The target is an HMA (heavy-metal-associated) domain-containing protein from Micrococcales, possibly just one domain of it. The site spans helical surface rich in glutamate and the neighbouring loops. The binder is an antibody Fv.

Target sequence: MTTSTFKITGLTCGHCVNAVKEEVGELAGVESAEVELVKGGESTLTIQADRALTKADIAPAIEEAGESYAIVG

Starting design: VH: EVKLVESGGGLVQPGGSLRLACATSGFTFSDHWMSWVRQPPGKALEWLGFITTEKNGNTTEYSASVKGRFTISRDNSQSSLYLQMNTLRAEDSATYYCAREMKKKRFILDYWGQGTLVTVSA VL: DIVMTQSPSSLAVSAGEKVTMNCKSSQSLRVLGFPGDFLAWYQQKPGQSPKLLIYWASDRYSGVPDRFTGSGSGTDFALTISSVQAEDLAVYYCKQDYDDPTFGGGTKLEIK

Structure prediction before any mutation:
Amino acid sequence: MTTSTFKITGLTCGHCVNAVKEEVGELAGVESAEVELVKGGESTLTIQADRALTKADIAPAIEEAGESYAIVG
Amino acid sequence: EVKLVESGGGLVQPGGSLRLACATSGFTFSDHWMSWVRQPPGKALEWLGFITTEKNGNTTEYSASVKGRFTISRDNSQSSLYLQMNTLRAEDSATYYCAREMKKKRFILDYWGQGTLVTVSA
Amino acid sequence: DIVMTQSPSSLAVSAGEKVTMNCKSSQSLRVLGFPGDFLAWYQQKPGQSPKLLIYWASDRYSGVPDRFTGSGSGTDFALTISSVQAEDLAVYYCKQDYDDPTFGGGTKLEIK
């Protein structure tokens, strides 16, 4: 398993974390997704998958999770 | 035309239980997160909780006021949302609304039912 | 919980007048990287269920007349009705969407 880490803005609560984890978890090859929440700031998304993921790979899942979320790193 | 219709309200004694239903039509029910909101007579609205979609695991979250006593569930084959209310108290007396969450716009509730009245009294 | 405070609790105006009602949150409703604030306004006419007017502080929901304007940011928000009409008789609630939603106590608008 390979770990990929991203910074996400727009997350504030359990609703946000659940939405992100569910959408990212549906991406092909993803085993798990965890969010270390920083309310209203830069939260950390950590993904275990069968390959290294890029920002482009996760962007559709983040967009589907919510219009107010953005990948910043 | 999007439509939500609550039912199952009534008079119940303290400590009792009641099950509310919300029948929906005019949209793809299975694609939307759904919420319950209540309003005691003459008072402000109070959000109670939500349920996610089947693809999200039908997970639920509750306000502190009802957590442990109320359970939200859904039946996508019947396009229906439910609220199981246990251990009812006088302060649970209210009109109960179901509401649809907009896709991708967290907590934004764009369609509401007409409400069903629950009265908890000895 | 994020506490939402609305003022005034009630007001009465004549048709055609401009009204502004206020909503204050106990913490900022802004997030990094998104221009909108997580505040919504709902209208509840007598005997009816609430209807969405404004989301993200200033975005008007589809079908809402343009006389309704949401403004403000951070902790201080306002709903303005530029020319009040008879059908605007209602209680107006703000709701924060930053965390598990909480509503303000409402502002009752009456038309003289």

Binder residues are marked HC (heavy chain) or LC (light chain), and unmarked residues belong to the target. Numbering runs sequentially along each chain, without an antibody scheme. All structures and outcomes here are computed predictions, and none has been checked by measurement.

## Trial 1: HC 50 and LC 38

It would seem that HC p.Phe50Asn with LC p.Phe38Ala leaves predicted affinity far lower than at the start. In the starting design, HC Phe50 in CDR-H2 rests against His15, and LC Phe38 in CDR-L1 against Ser68. With both rings gone, the binder cannot be placed reliably on the target. Lost aromatic packing is a plausible cause, though neither replacement is tested alone. Both are dropped.

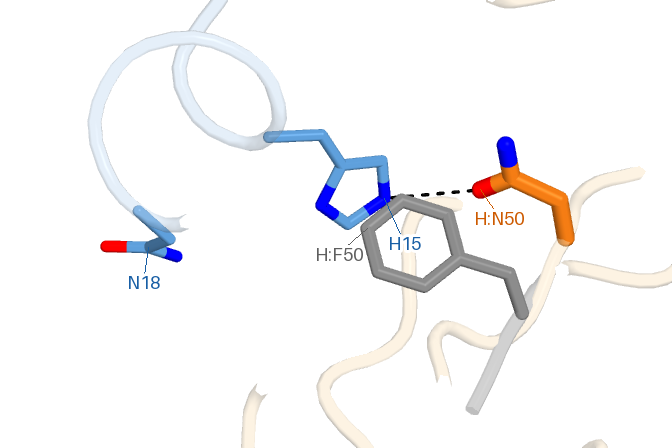
HC p.Phe50Asn near His15 and Asn18, with the old side chain in gray, the new one in orange and target residues in blue. Here and below, any dashes link polar atoms that lie close in one sampled model; the text counts only contacts that most of the models share.

## Trial 2: HC 107

HC p.Phe107Leu yields a binder predicted to grip the target about as firmly as the best design so far. The CDR-H3 phenylalanine touches Cys13 and His15, whereas leucine reaches only His15. Packing against Thr12 also passes from HC Arg106 to LC Phe38. A smaller hydrophobic side chain appears adequate, but without an advantage it is not kept.

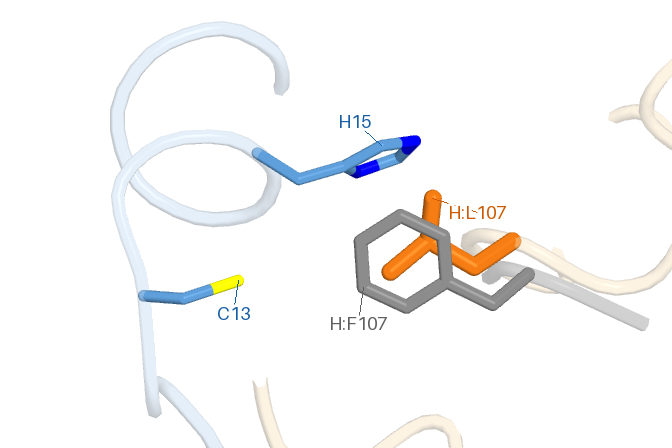
HC p.Phe107Leu with target Cys13 and His15.

## Trial 3: LC 34

If LC p.Phe34Leu is applied, binding is expected to go down sharply. LC Phe34 in CDR-L1 lies against Ser68, and the leucine variant gives no trustworthy arrangement of the complex. Leucine is also hydrophobic, so the position probably depends on the breadth or flatness of a ring. Phenylalanine stays.

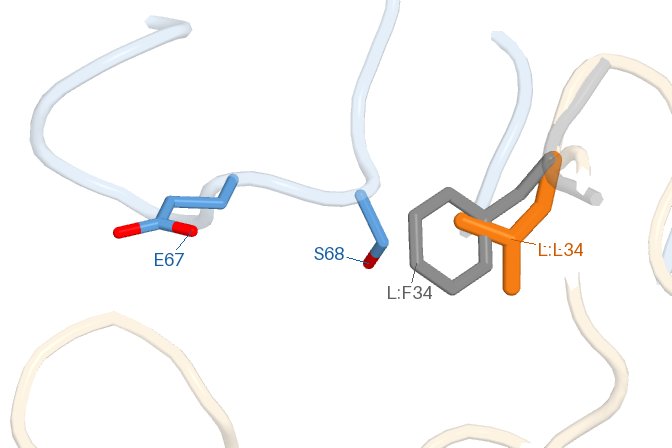
LC p.Phe34Leu with target Glu67 and Ser68.

## Trial 4: HC 104 and LC 32

Together, HC p.Lys104His and LC p.Leu32Asn appear to leave modelled affinity much lower. HC Lys104 in CDR-H3 runs along Glu64, Gly66 and Glu67 and forms a salt bridge with Glu64. Histidine, mostly uncharged, hydrogen-bonds to Glu64 instead. It keeps the backbone bond to Glu67 but loses the packing there and at Gly66.

In CDR-L1, LC Leu32 contacts Thr9 and Gly41 and shares a backbone hydrogen bond with Gly40. Asparagine only grazes Thr9, and LC Val31 also leaves Gly40. Either set of losses could matter, and the pair is discarded.

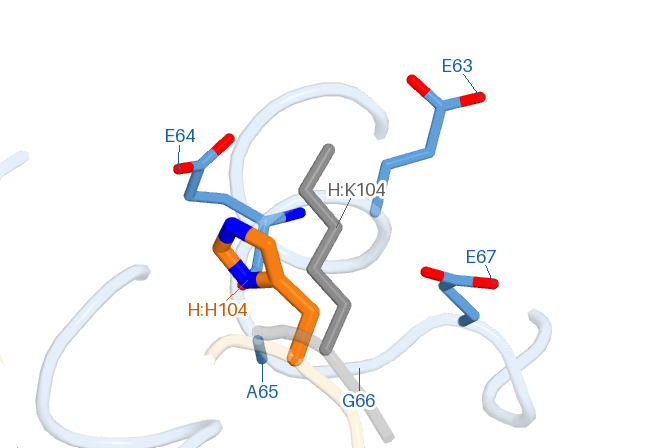
HC p.Lys104His beside the target stretch from Glu63 to Glu67.

## Trial 5: HC 103

HC p.Lys103Gly gives a binder computed to hold the target less firmly than the best design so far. Neither residue has a lasting target contact here, so the contacts do not explain the drop. Glycine may make CDR-H3 too flexible. Lysine is retained.

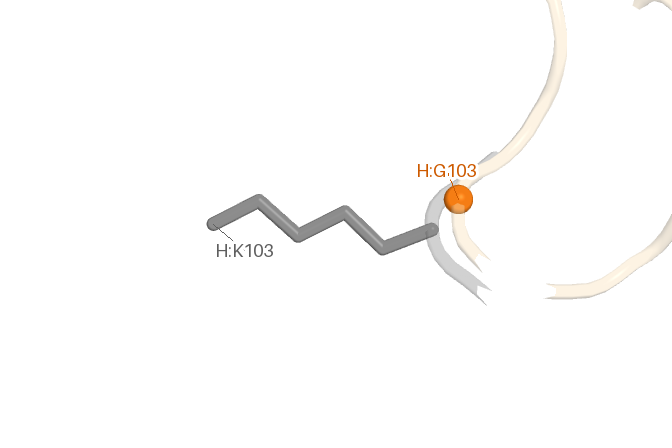
HC p.Lys103Gly, with no target residue near enough to draw.

## Trial 6: HC 102 and LC 97

With HC p.Met102Ile and LC p.Asp97Asn applied, predicted binding goes up. These positions, in CDR-H3 and CDR-L3 respectively, have no stable target contact before or after. The only contact change, HC Phe107 leaving Cys13, does not account for the gain. A branched side chain or the removal of a charge might settle the loops, but their contributions cannot be separated. Both replacements are carried forward.

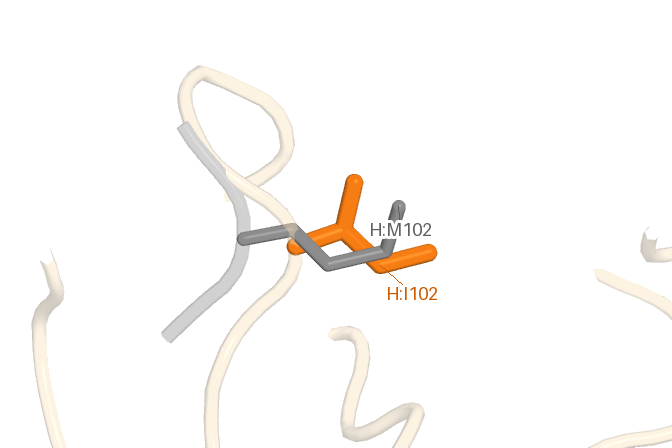
HC p.Met102Ile, with no target residue within drawing range.

## Trial 7: HC 52 and HC 104

It would seem that HC p.Thr52Ser with HC p.Lys104Trp leaves computed affinity far below that of the best design so far. HC 52 in CDR-H2 makes no persistent contact in either form. At HC 104, tryptophan preserves lysine's packing against Glu64 and Glu67 and its backbone bond to Glu67, and adds a hydrogen bond to the Glu64 backbone. Elsewhere, Thr12 loses its hydrogen bond from HC Arg106 and gains contact with LC Phe38.

Added bulk or lost positive charge may unsettle CDR-H3 on this acidic patch, although the serine could also contribute. Neither is kept.

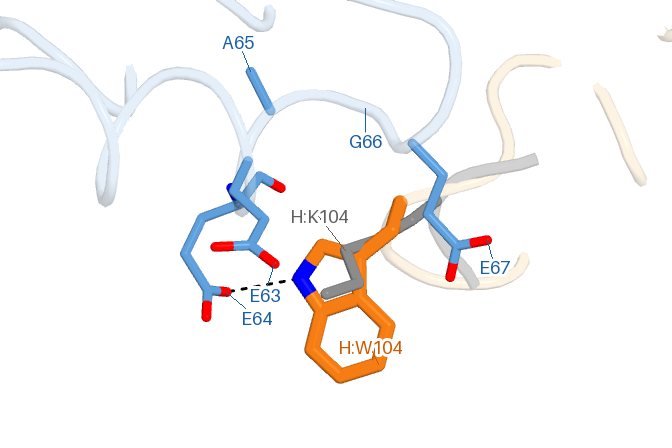
HC p.Lys104Trp beside target residues Glu63 to Glu67.

## Trial 8: HC 59

HC p.Thr59Tyr yields a binder expected to grip about as firmly as the best design so far. Threonine at this CDR-H2 position has no regular contact, while the longer tyrosine reaches Asn18. HC Lys103 also meets Ala19 and forms a salt bridge with Glu22, and HC Phe107 regains Cys13. The extra contacts bring no clear benefit, so threonine stays.

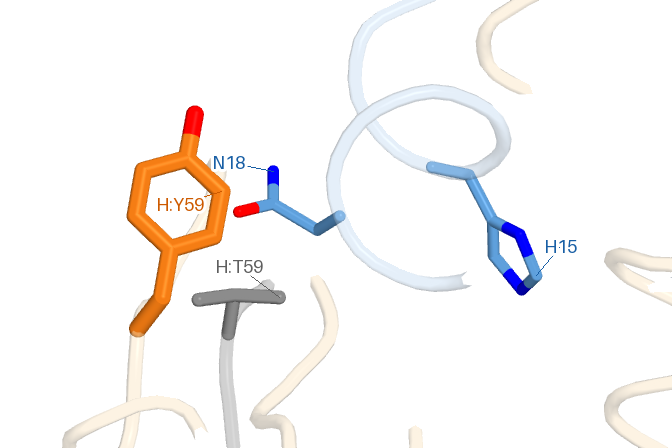
HC p.Thr59Tyr with target His15 and Asn18.

## Trial 9: LC 33

If LC p.Gly33Asn is introduced, binding is predicted to rise. The CDR-L1 glycine only brushes Thr9, whereas asparagine hydrogen-bonds to it, a suitable pairing of polar residues. HC Lys103 and HC Phe107 gain the same contacts as in trial 8. Since those brought no clear benefit there, the Thr9 bond is the likelier explanation. The replacement is kept.

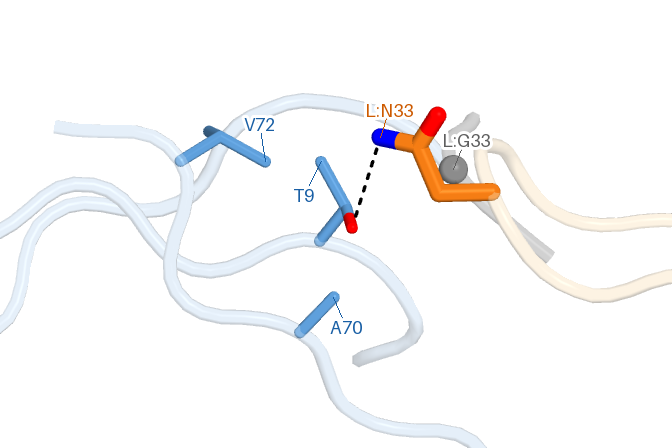
LC p.Gly33Asn with target Thr9, Ala70 and Val72.

## Trial 10: HC 55

HC p.Lys55Asn seems to leave predicted affinity about where it was. The CDR-H2 lysine lies against Glu22 and Glu26 and forms salt bridges with Glu22 and Glu23. Asparagine trades these for a hydrogen bond to Glu26. The bridges may be worth little, as is common when water competes for charged groups. Lysine remains.

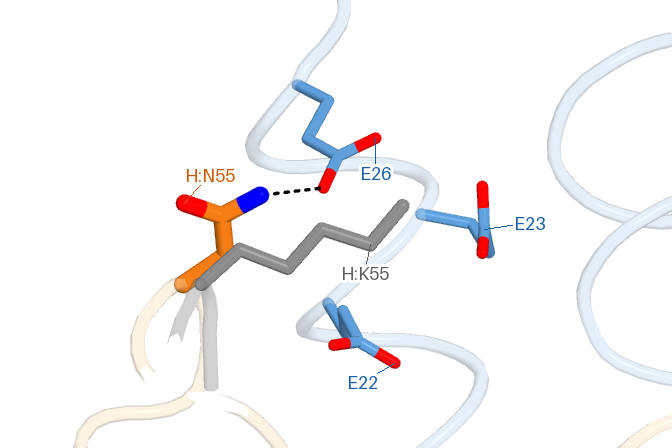
HC p.Lys55Asn with target Glu22, Glu23 and Glu26.

## Trial 11: LC 98 and LC 99

Combining LC p.Tyr98Phe and LC p.Asp99Leu in CDR-L3 gives a modelled grip much like that of the best design so far. Phenylalanine keeps tyrosine's packing and backbone hydrogen bond with Thr12, neither of which appears to need the ring hydroxyl. Leucine gives up aspartate's salt bridge with Lys39 and leans on Thr12, while HC Lys55 loses its bridge to Glu22. New packing may offset the lost charge pairs. Neither replacement is carried forward.

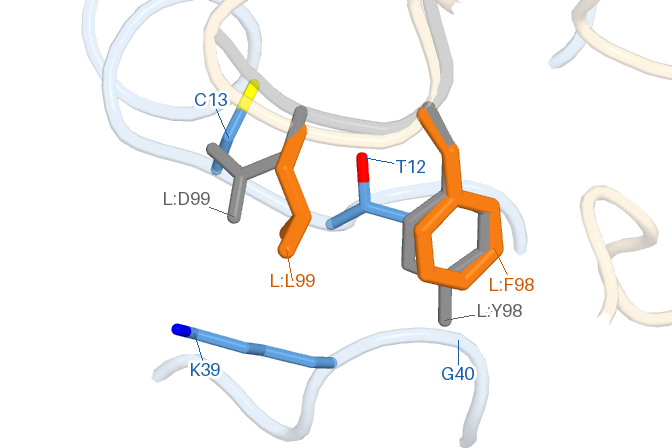
LC p.Tyr98Phe and LC p.Asp99Leu with target Thr12, Cys13, Lys39 and Gly40.

## Trial 12: LC 36

When LC p.Gly36Lys is applied, computed binding goes up. Neither residue at this CDR-L1 position engages the target consistently. Elsewhere, HC Thr59 meets Asn18 and HC Lys104 recovers its salt bridge with Glu64, while HC Lys55 loses its bridge to Glu22. The effect looks indirect, perhaps through a stiffer loop or general attraction to an acidic target. The lysine joins the best design so far.

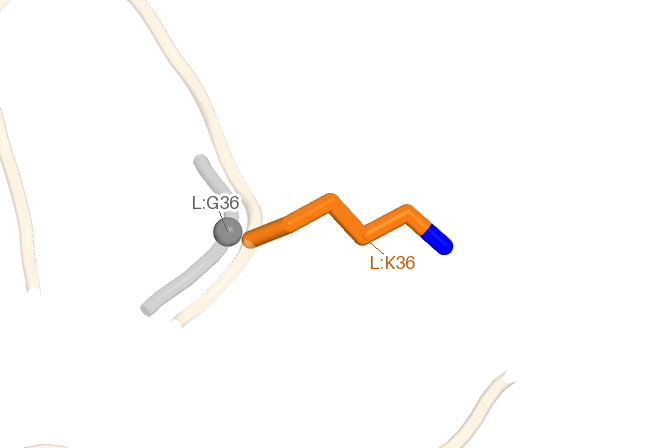
LC p.Gly36Lys, with no target residue close enough to show.

## Trial 13: HC 105

It would seem that HC p.Lys105Phe leaves predicted affinity lower. The CDR-H3 lysine forms a salt bridge with Glu67. Phenylalanine still touches that glutamate but cannot balance its charge, which probably contributes to the decline. HC Lys55 also loses its bridge to Glu23. The replacement is dropped.

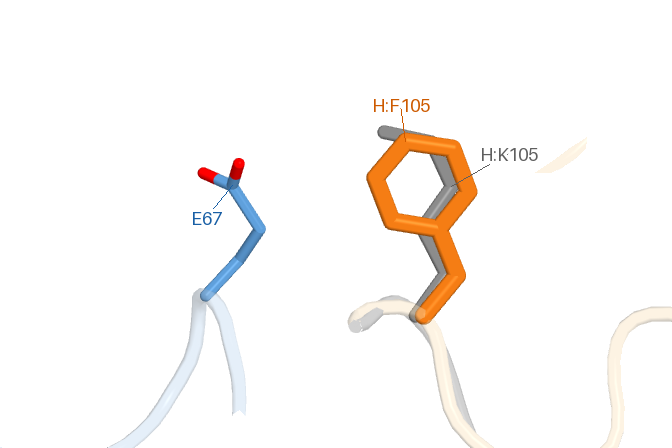
HC p.Lys105Phe with target Glu67.

## Trial 14: LC 34

LC p.Phe34Trp yields a binder predicted to hold on about as firmly as the best design so far. Both rings lie against Glu67 and Ser68. In CDR-H2, HC Lys55 exchanges its contacts with Glu22 and Glu23 for a salt bridge with Glu26, and HC Asn56 loses a hydrogen bond to the Asn18 backbone. Read alongside the leucine in trial 3, this suggests that LC 34 needs an aromatic face and tolerates a larger one. Phenylalanine stays.

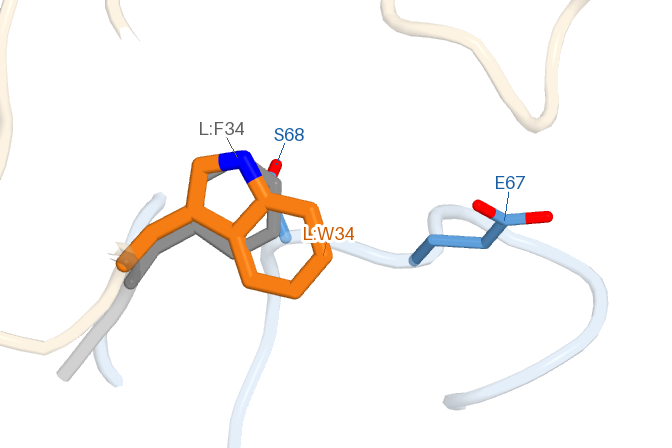
LC p.Phe34Trp with target Glu67 and Ser68.

## Trial 15: HC 108 and LC 32

If HC p.Ile108Pro and LC p.Leu32Glu are applied, binding is expected to go up. HC 108 in CDR-H3 has no sustained target contact either way, and glutamate at LC 32 gives up leucine's contacts with Thr9 and Gly41 without forming stable new ones.

The heavy chain adjusts along the target helix. HC Trp47 meets His15, HC Phe50 meets Asn18, and the HC Thr53 backbone hydrogen-bonds to Glu22. Meanwhile, Asn18 loses its backbone bond with HC Asn56 and its contact with HC Thr59, and HC Glu101 no longer packs against His15. Proline may constrain the loop helpfully, but neither replacement is isolated. Both are kept.

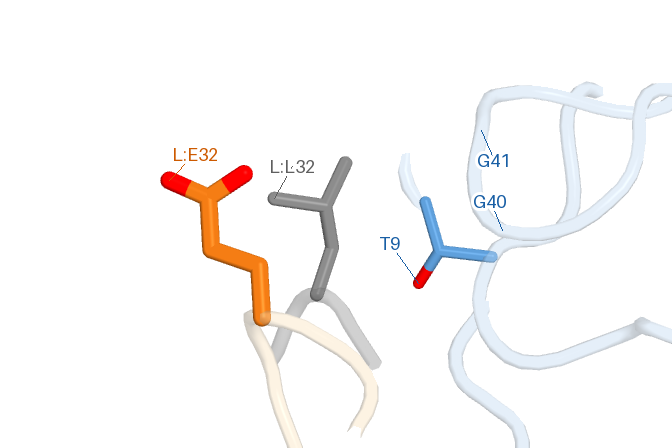
LC p.Leu32Glu with target Thr9, Gly40 and Gly41.

## The final design

Trial 15 gives the overall best design, with a confidently modelled interface and predicted binding far better than at the start. It carries HC p.Met102Ile and p.Ile108Pro, and LC p.Leu32Glu, p.Gly33Asn, p.Gly36Lys and p.Asp97Asn.

Final sequence: VH: EVKLVESGGGLVQPGGSLRLACATSGFTFSDHWMSWVRQPPGKALEWLGFITTEKNGNTTEYSASVKGRFTISRDNSQSSLYLQMNTLRAEDSATYYCAREIKKKRFPLDYWGQGTLVTVSA VL: DIVMTQSPSSLAVSAGEKVTMNCKSSQSLRVENFPKDFLAWYQQKPGQSPKLLIYWASDRYSGVPDRFTGSGSGTDFALTISSVQAEDLAVYYCKQNYDDPTFGGGTKLEIK

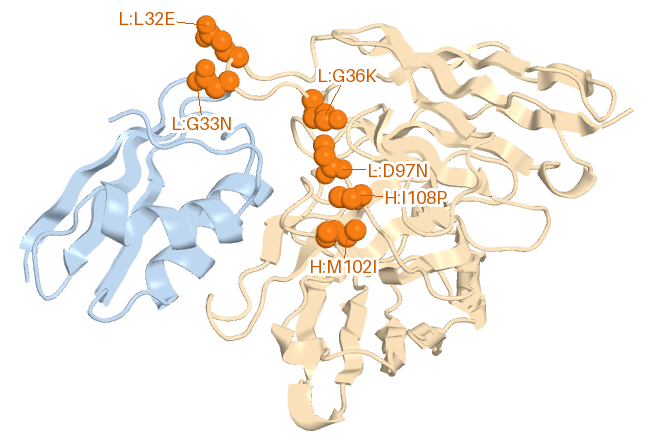
The whole final complex, with the target in pale blue, the binder in pale orange and side chains that differ from the start as orange spheres.

## What this target wants

The predictions favor a positively charged CDR-H3 facing the glutamates: HC Lys103 at Glu22 and Glu23, HC Lys104 at Glu64, and HC Lys105 at Glu67. They place hydrophobic side chains around His15, including HC Trp33, HC Phe50 and phenylalanine or leucine at HC 107. Aromatic rings at LC 34, LC 38 and LC 56 cover the Glu67–Ser68 loop. Hydrogen bonds join LC Asn33 to Thr9, HC Glu101 to His15, and HC Arg106 and the LC 98 backbone to Thr12. Several of these positions are never varied, so their roles rest on modelled contacts alone.

The predictions argue against leucine at LC 34, glycine at HC 103 and phenylalanine at HC 105. Less certainly, because the evidence comes from paired replacements, they discourage histidine or tryptophan at HC 104 and removing the rings at HC 50 and LC 38. The salt bridges from HC 55 and LC 99 appear replaceable. Of the retained replacements, only LC Asn33 steadily touches the target, so the predictions also favor tuning the loop residues behind the interface while preserving its aromatic faces and CDR-H3 charges.